# Reading a nanobody interface, substitution by substitution

A methionine stands on a helix at the heart of this site, with a leucine and an aspartate along the same face. The target is Fe2+ transport system protein A from Cyanobacteriota, and the binder is a nanobody.

Target sequence: MNALSTVKIGQPQTVVCLQTQDDAILQKLMAFGILPGSNLVLEQRFPSYIIMVGRTRTALDRETAQTIFVESR

Starting nanobody: QVQLQESGGGLVQAGDSLRLSCAASGRTSNIKAMGWFRQAPGKEREFVAASFKKEIYADSVKGRFTISRNNAKNTVYLQMNSLKPEDTAVYYCVAIVTRLSTDTPTLFLVAYWGQGTQVTVSS

The predicted pose of the binder on its target:
């Protein structure tokens, strides 16, 4: 598995795990539909992380984005 | 270490209601959240609803589906009202579990999945 920060932009990814015990971060990720098993695409790292989840683009701060670990599909 | 068993699927007509259940067994003390995903034929699995500190819903089901949980039975329910043909899918229960990495002493959240229950909504 790879940190989201390291993956190729545009490459389809599946979330494998979340490296956090912070309930506030987990709640935020779940509200965006980002859980282990979710499919997403990284579209931008700078100036902020932008990911496509389903048909929705979501901006994540660096702290939240760094908890996401994925595997290419 | 967590086993999930879904039930309650079936064939219904548009506008009908259906209630899914998912019972967790095994090492249930580490379950952080429970929820539902679904997968329609030829499509990717998508998030439906989760029960954590609050109930969270995908936009496509908000107002029609209600997730609830019976902690004493380690069971989560999905009440599906006003069903549409677009809701046709295999519905998977998911449990989000705290796990210690064997390679590093780091806690992760991982998912355990049920085998799925078919919901078919005919027009």
């Amino acid at each position: 598995m790879n940190a989201l920060s390291t993956v190729k932009i545009g490459q389809p990814q599946t979330v494998v795990c979340l490296q956090t015990q912070d309930d506030a971060i987990l709640q935020k990720l779940m509200a965006f539909g980002i859980l282990p098993g979710s499919n997403l695409v990284l579209e931008q790292r700078f100036p902020s992380y932008i990911i496509m989840v389903g048909r929705t683009r979501t901006a994540l701060d660096r702290e939240t984005a760094q908890t996401i670990f994925v595997e290419s599909r | 270490q967590v086993q999930l068993q879904e039930s309650g699927g079936g064939l219904v007509q548009a506008g009908d209601s259906l209630r899914l259940s998912c019972a967790a067994s095994g090492r249930t003390s580490n379950i952080k959240a429970m929820g539902w995903f679904r997968q329609a034929p030829g499509k990717e699995r998508e998030f439906v609803a989760a029960s954590f500190k609050k109930e969270i819903y995908a936009d496509s089901v908000k107002g029609r589906f209600t997730i609830s949980r019976n902690n004493a039975k380690n069971t989560v329910y999905l009440q599906m009202n006003s069903l549409k043909p677009e809701d046709t899918a295999v519905y998977y229960c998911v449990a989000i579990v705290t796990r210690l990495s064997t390679d590093t002493p780091t806690l992760f959240l991982v998912a355990y999945w049920g085998q799925g229950t078919q919901v078919t909504v005919s027009s």

All structures and binding changes here are computed predictions, unconfirmed by measurement. Numbering is sequential along each chain, following no antibody scheme.

Initially, the binder's CDR1 and CDR2 face the target helix bearing Asp23, Leu26, Gln27 and Met30, while CDR3 pairs its backbone with target Leu18. Each step modifies the baseline, the best design so far.

## I96V

Does I96V loosen the predicted hold on the target?

Result: No, it is about the same, and the baseline stays. Valine at this CDR3 position reaches target Leu35 as isoleucine does, so the extra carbon seems dispensable.

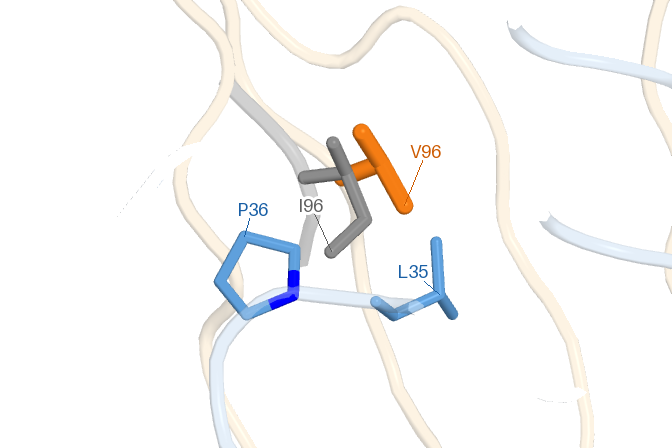
I96V near target Leu35 and Pro36, with the old side chain gray, the new one orange and target residues blue. Here and below, any dashes link polar atoms that lie close in one sampled model; the text follows the consensus of the predictions, so the two can differ.

## I56F, I96V and V110T

Would one expect this variant to bind less well than the baseline?

Result: No, better binding is predicted, and it becomes the baseline. In CDR2, Phe56 keeps isoleucine's contacts with target Met30 and Ala31 and adds Gln27. Val96 now also reaches target Leu26, while position 110 stays peripheral. A broad ring plausibly suits the helix surface, but this step cannot assign credit.

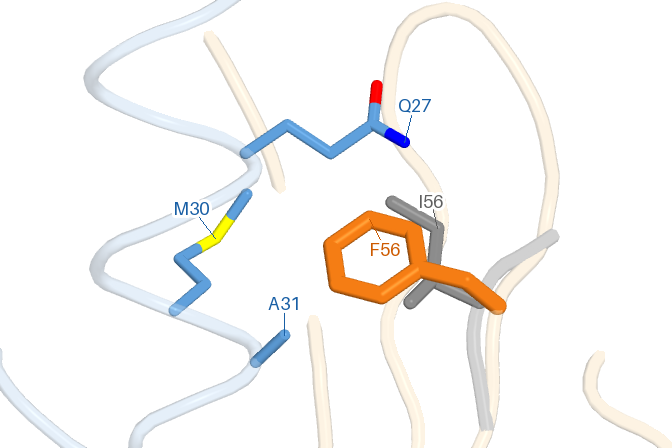
I56F beside target Gln27, Met30 and Ala31, with the old binder laid onto the new pose.

## L109F

Would L109F be a gain or a loss for binding?

Result: A predicted loss. This CDR3 residue keeps its backbone hydrogen bond to target Leu18 and its contact with Leu26, and the ring adds contacts with Leu18, Thr20 and Gln21. Binder Lys32 loses target Leu26, however, so the ring may displace a neighbor.

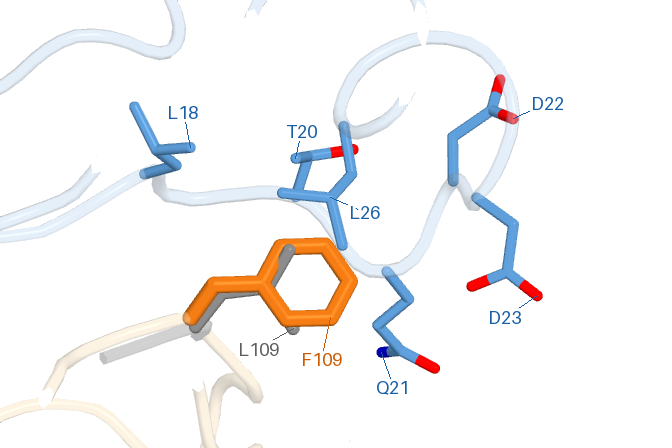
L109F among target Leu18, Thr20, Gln21 and Leu26.

## A50Q, L107R and F108E

Does this variant show enhanced predicted affinity?

Result: No, diminished. Binder Gln50, Arg107 and Glu108 form hydrogen bonds with target Gln27, Thr20 and Gln19, respectively. Meanwhile, binder Phe47 and Phe56 lose target Met30. The polar gains may not repay that lost nonpolar cover.

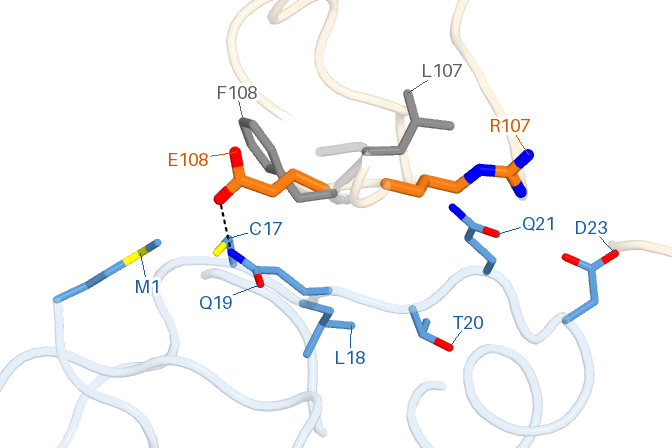
F108E and L107R along target Cys17 to Gln21.

## F52M, L109I and A111L

Do these substitutions reduce the modelled hold?

Result: Yes, greatly. In CDR2, Met52 lacks phenylalanine's contact with target Met30. In CDR3, Ile109 loses both target Leu26 and the backbone bond to Leu18, although Leu111 adds target Leu35. The broken backbone pairing is a plausible cause, but is not isolated.

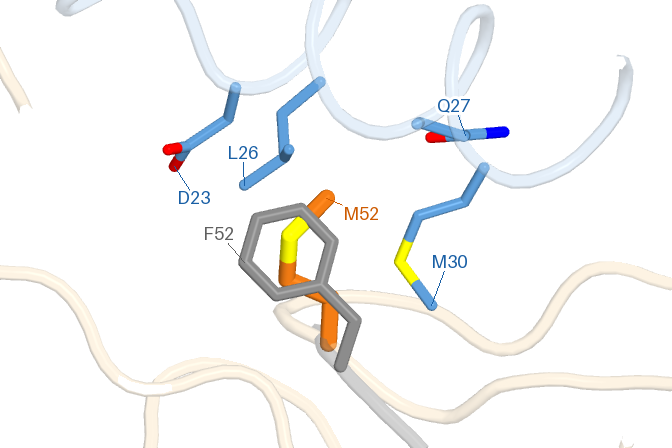
F52M facing target Asp23, Leu26, Gln27 and Met30.

## T106W

Should we anticipate weaker binding from T106W?

Result: Yes, weaker binding is predicted. The large CDR3 tryptophan touches only target Gln19, as threonine does. Contacts shift elsewhere, with binder Ala33 losing target Met30, so the bulk may disturb the fit.

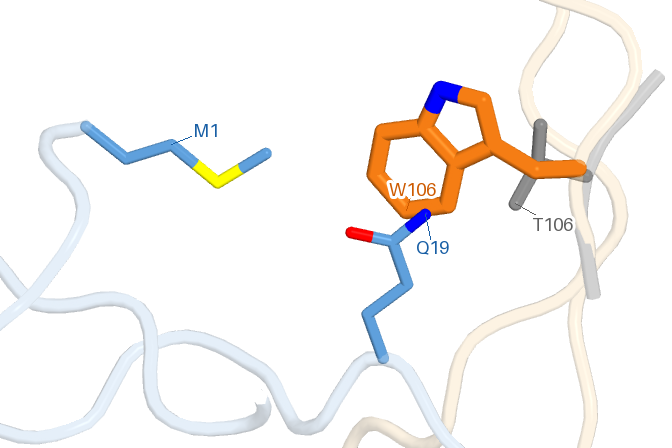
T106W near target Met1 and Gln19.

## L107I, F108S and L109F

Is this CDR3 trio a gain or a loss?

Result: Neither, by prediction, so the baseline stays. Ile107 keeps target Gln21 and adds a backbone bond to Thr20, while Ser108 trades target Cys17 for Gln19. Phe109 retains its bond to target Leu18. Since L109F alone is unfavorable, its neighbors apparently compensate.

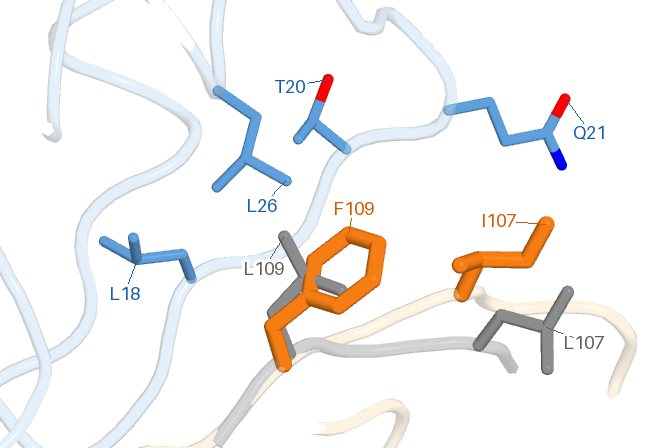
L109F and L107I near target Leu18, Thr20, Gln21 and Leu26.

## K32L, K53S and L109M

Is affinity predicted to rise with these substitutions?

Result: No, it falls sharply. Replacing Lys32 in CDR1 and Lys53 in CDR2 removes their salt bridges to target Asp23, though Ser53 hydrogen-bonds to Asp23 and Gln27. Met109 preserves the backbone pairing. Leaving the aspartate without a positive partner may be costly, but the substitutions share the outcome.

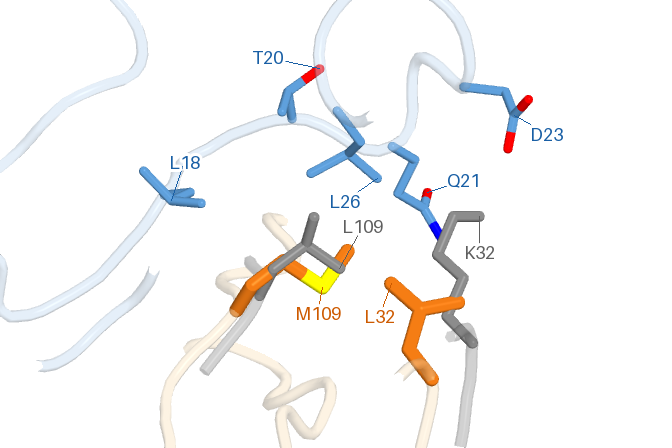
L109M and K32L near target Leu18, Gln21, Asp23 and Leu26.

## F52L

Does F52L weaken the computed grip?

Result: No, the grip becomes firmer, and this is the new baseline. Leu52 keeps target Asp23 and Leu26 but gives up Gln27 and Met30. Binder Lys32 gains a hydrogen bond to the backbone of target Gln21, and binder Thr98 also bonds to Gln21. Removing the ring may let these loops settle better.

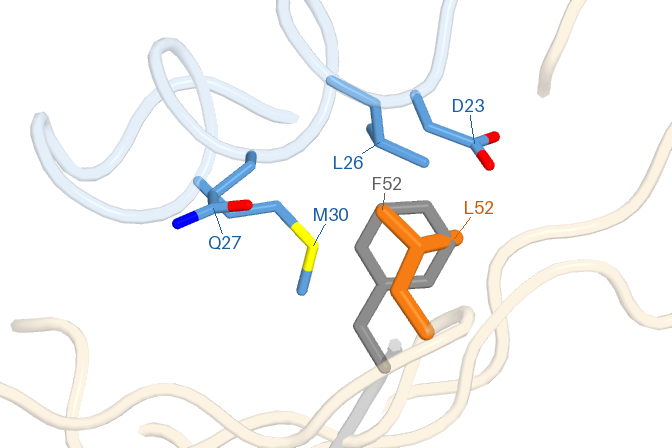
F52L against target Asp23, Leu26, Gln27 and Met30.

## L109V

Would one expect L109V to bind less well?

Result: Yes, weaker binding is expected. Valine keeps the backbone bond to target Leu18 but loses leucine's contacts with Thr20 and Leu26, and binder Lys32 loses its bond to target Gln21. Valine seems too short here, much as phenylalanine alone seems too bulky.

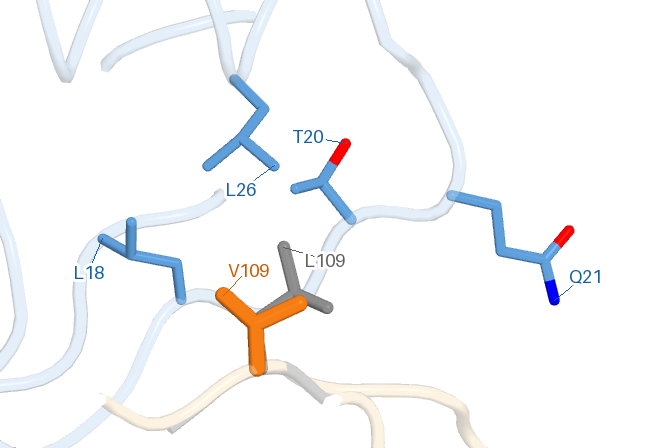
L109V near target Leu18, Thr20, Gln21 and Leu26.

## T110A

Would T110A help or hurt?

Result: Neither, in the model, and Thr110 stays. Threonine only grazes target Val16 and Pro36, and alanine grazes Pro36, so there seems little to lose.

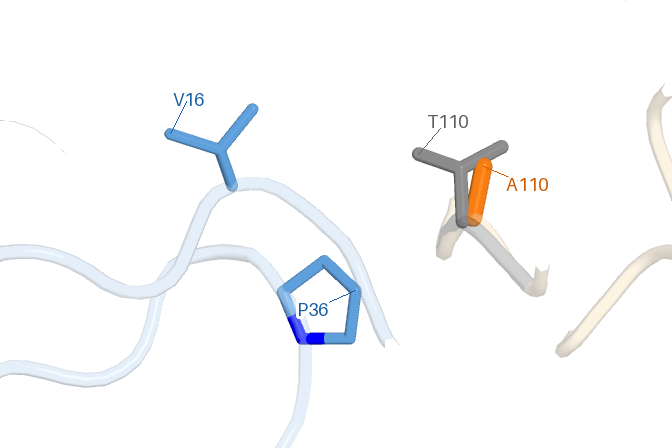
T110A beside target Val16 and Pro36.

## K32R

Does K32R enhance predicted affinity?

Result: No, it is comparable, and Lys32 stays. Arginine preserves the salt bridge to target Asp23 and adds another hydrogen bond to Gln21. It loses target Leu26, and binder Thr98 loses its Gln21 bond, so the changes may cancel.

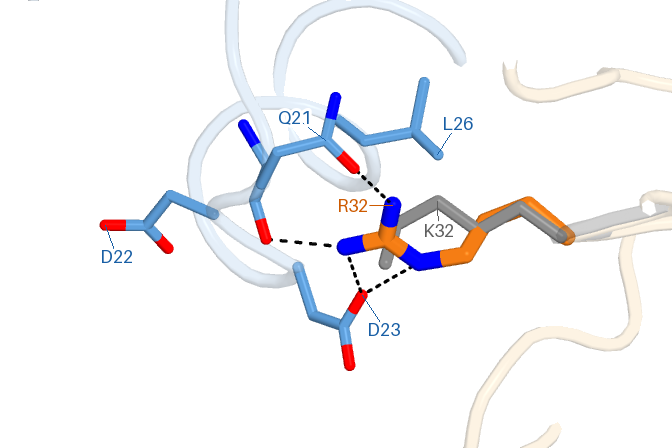
K32R near target Gln21, Asp23 and Leu26.

## K53S

Does K53S reduce the modelled hold?

Result: No, it is essentially unaffected, and the baseline stands. Serine replaces the salt bridge to target Asp23 with a hydrogen bond. With binder Lys32 still supplying positive charge, Lys53 appears expendable.

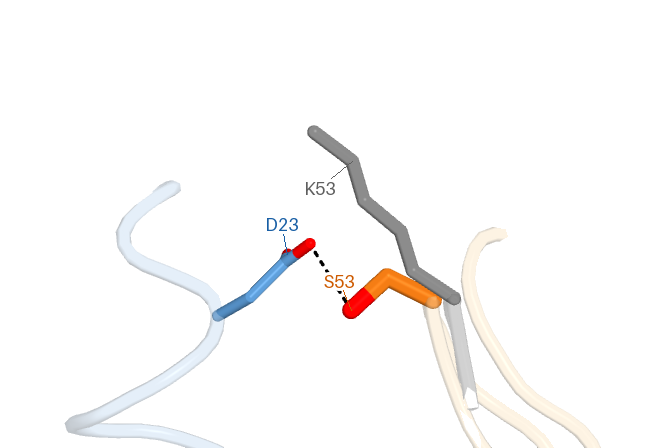
K53S facing target Asp23.

## L52N

Should we anticipate poorer binding from L52N?

Result: No, comparable binding is predicted, and Leu52 stays. Asparagine gives up target Leu26 but hydrogen-bonds to Asp23 and Gln27. This partly polar stretch of helix seems to accept either chemistry at roughly this size.

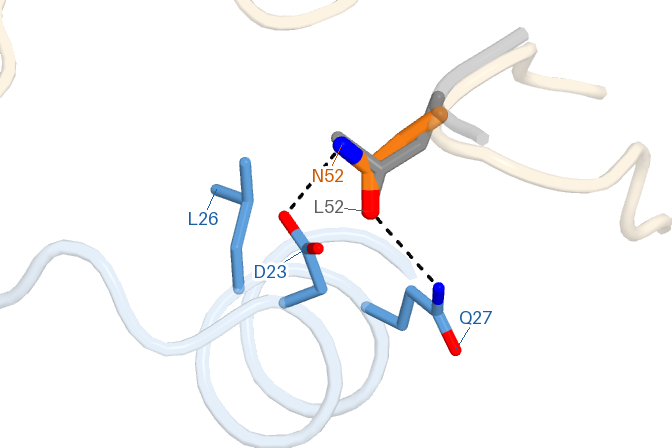
L52N near target Asp23, Leu26 and Gln27.

## L52Y, F56N and L107H

Is this combination a gain or a loss?

Result: A large predicted loss. Binder Tyr52, Asn56 and His107 hydrogen-bond to target Asp23, Gln27 and Gln21, respectively, but binder Lys32 loses Gln21. Restoring a ring at 52 may undo the earlier settling, and removing the ring at 56 may also cost.

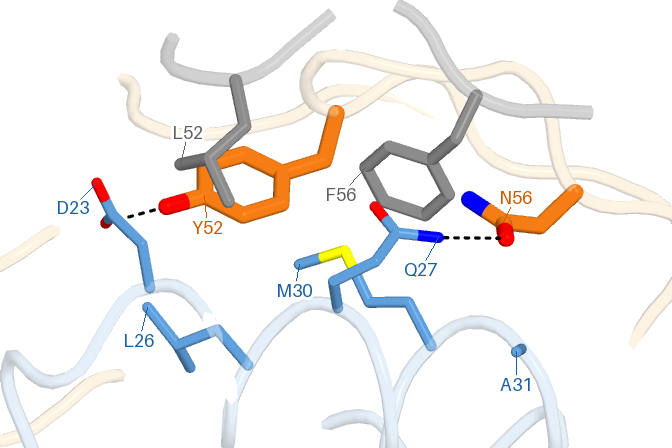
L52Y and F56N along target Asp23, Leu26, Gln27, Met30 and Ala31.

## F56L, L107D and A111Y

Does this variant improve on the baseline's computed affinity?

Result: No, it is much diminished. Leu56 loses target Met30, and Asp107 swaps its packing against target Gln21 for a hydrogen bond. Tyr111 reaches target Leu18 and Leu35 as well as Pro36, while binder Val94 and Val96 lose Leu35, suggesting crowding. No single substitution can be blamed.

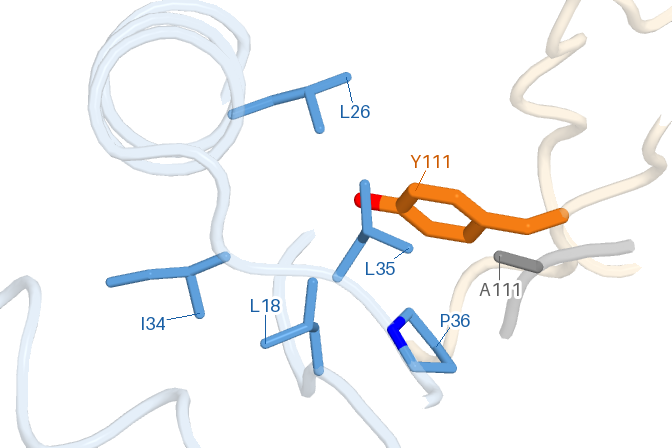
A111Y near target Leu18, Leu35 and Pro36.

## What the target asks of a binder

The best design carries F52L, I56F, I96V and V110T. It is predicted to bind far better than the starting nanobody, with a confidently modelled interface.

Final nanobody: QVQLQESGGGLVQAGDSLRLSCAASGRTSNIKAMGWFRQAPGKEREFVAASLKKEFYADSVKGRFTISRNNAKNTVYLQMNSLKPEDTAVYYCVAVVTRLSTDTPTLFLTAYWGQGTQVTVSS

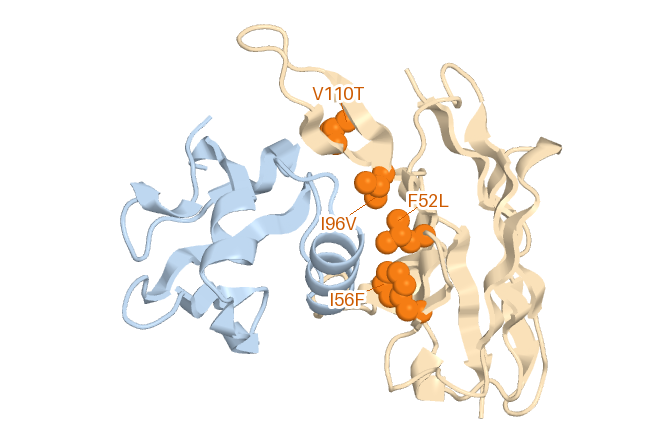
The final complex, with the target pale blue, the binder pale orange and side chains that differ from the start as orange spheres.

The predictions favor nonpolar cover for target Met30 and Leu35. Binder Phe47, Ala50, Phe56 and Val96 surround the methionine, while Phe37, Val94, Val96 and Trp113 meet the leucine. They also favor Leu109, which pairs its backbone with target Leu18 and reaches Leu26.

Near target Asp23 and Gln21, they favor lysine or arginine at binder position 32 and a mid-sized leucine or asparagine at 52. Position 53 tolerates serine, and 110 tolerates alanine.

They disfavor tryptophan at 106, and valine or phenylalanine as lone changes at 109. On weaker evidence from combined substitutions, they also disfavor enlarging Ala111, replacing Phe56 and removing both lysines beside target Asp23. Added hydrogen bonds or contacts do not by themselves promise better predicted binding.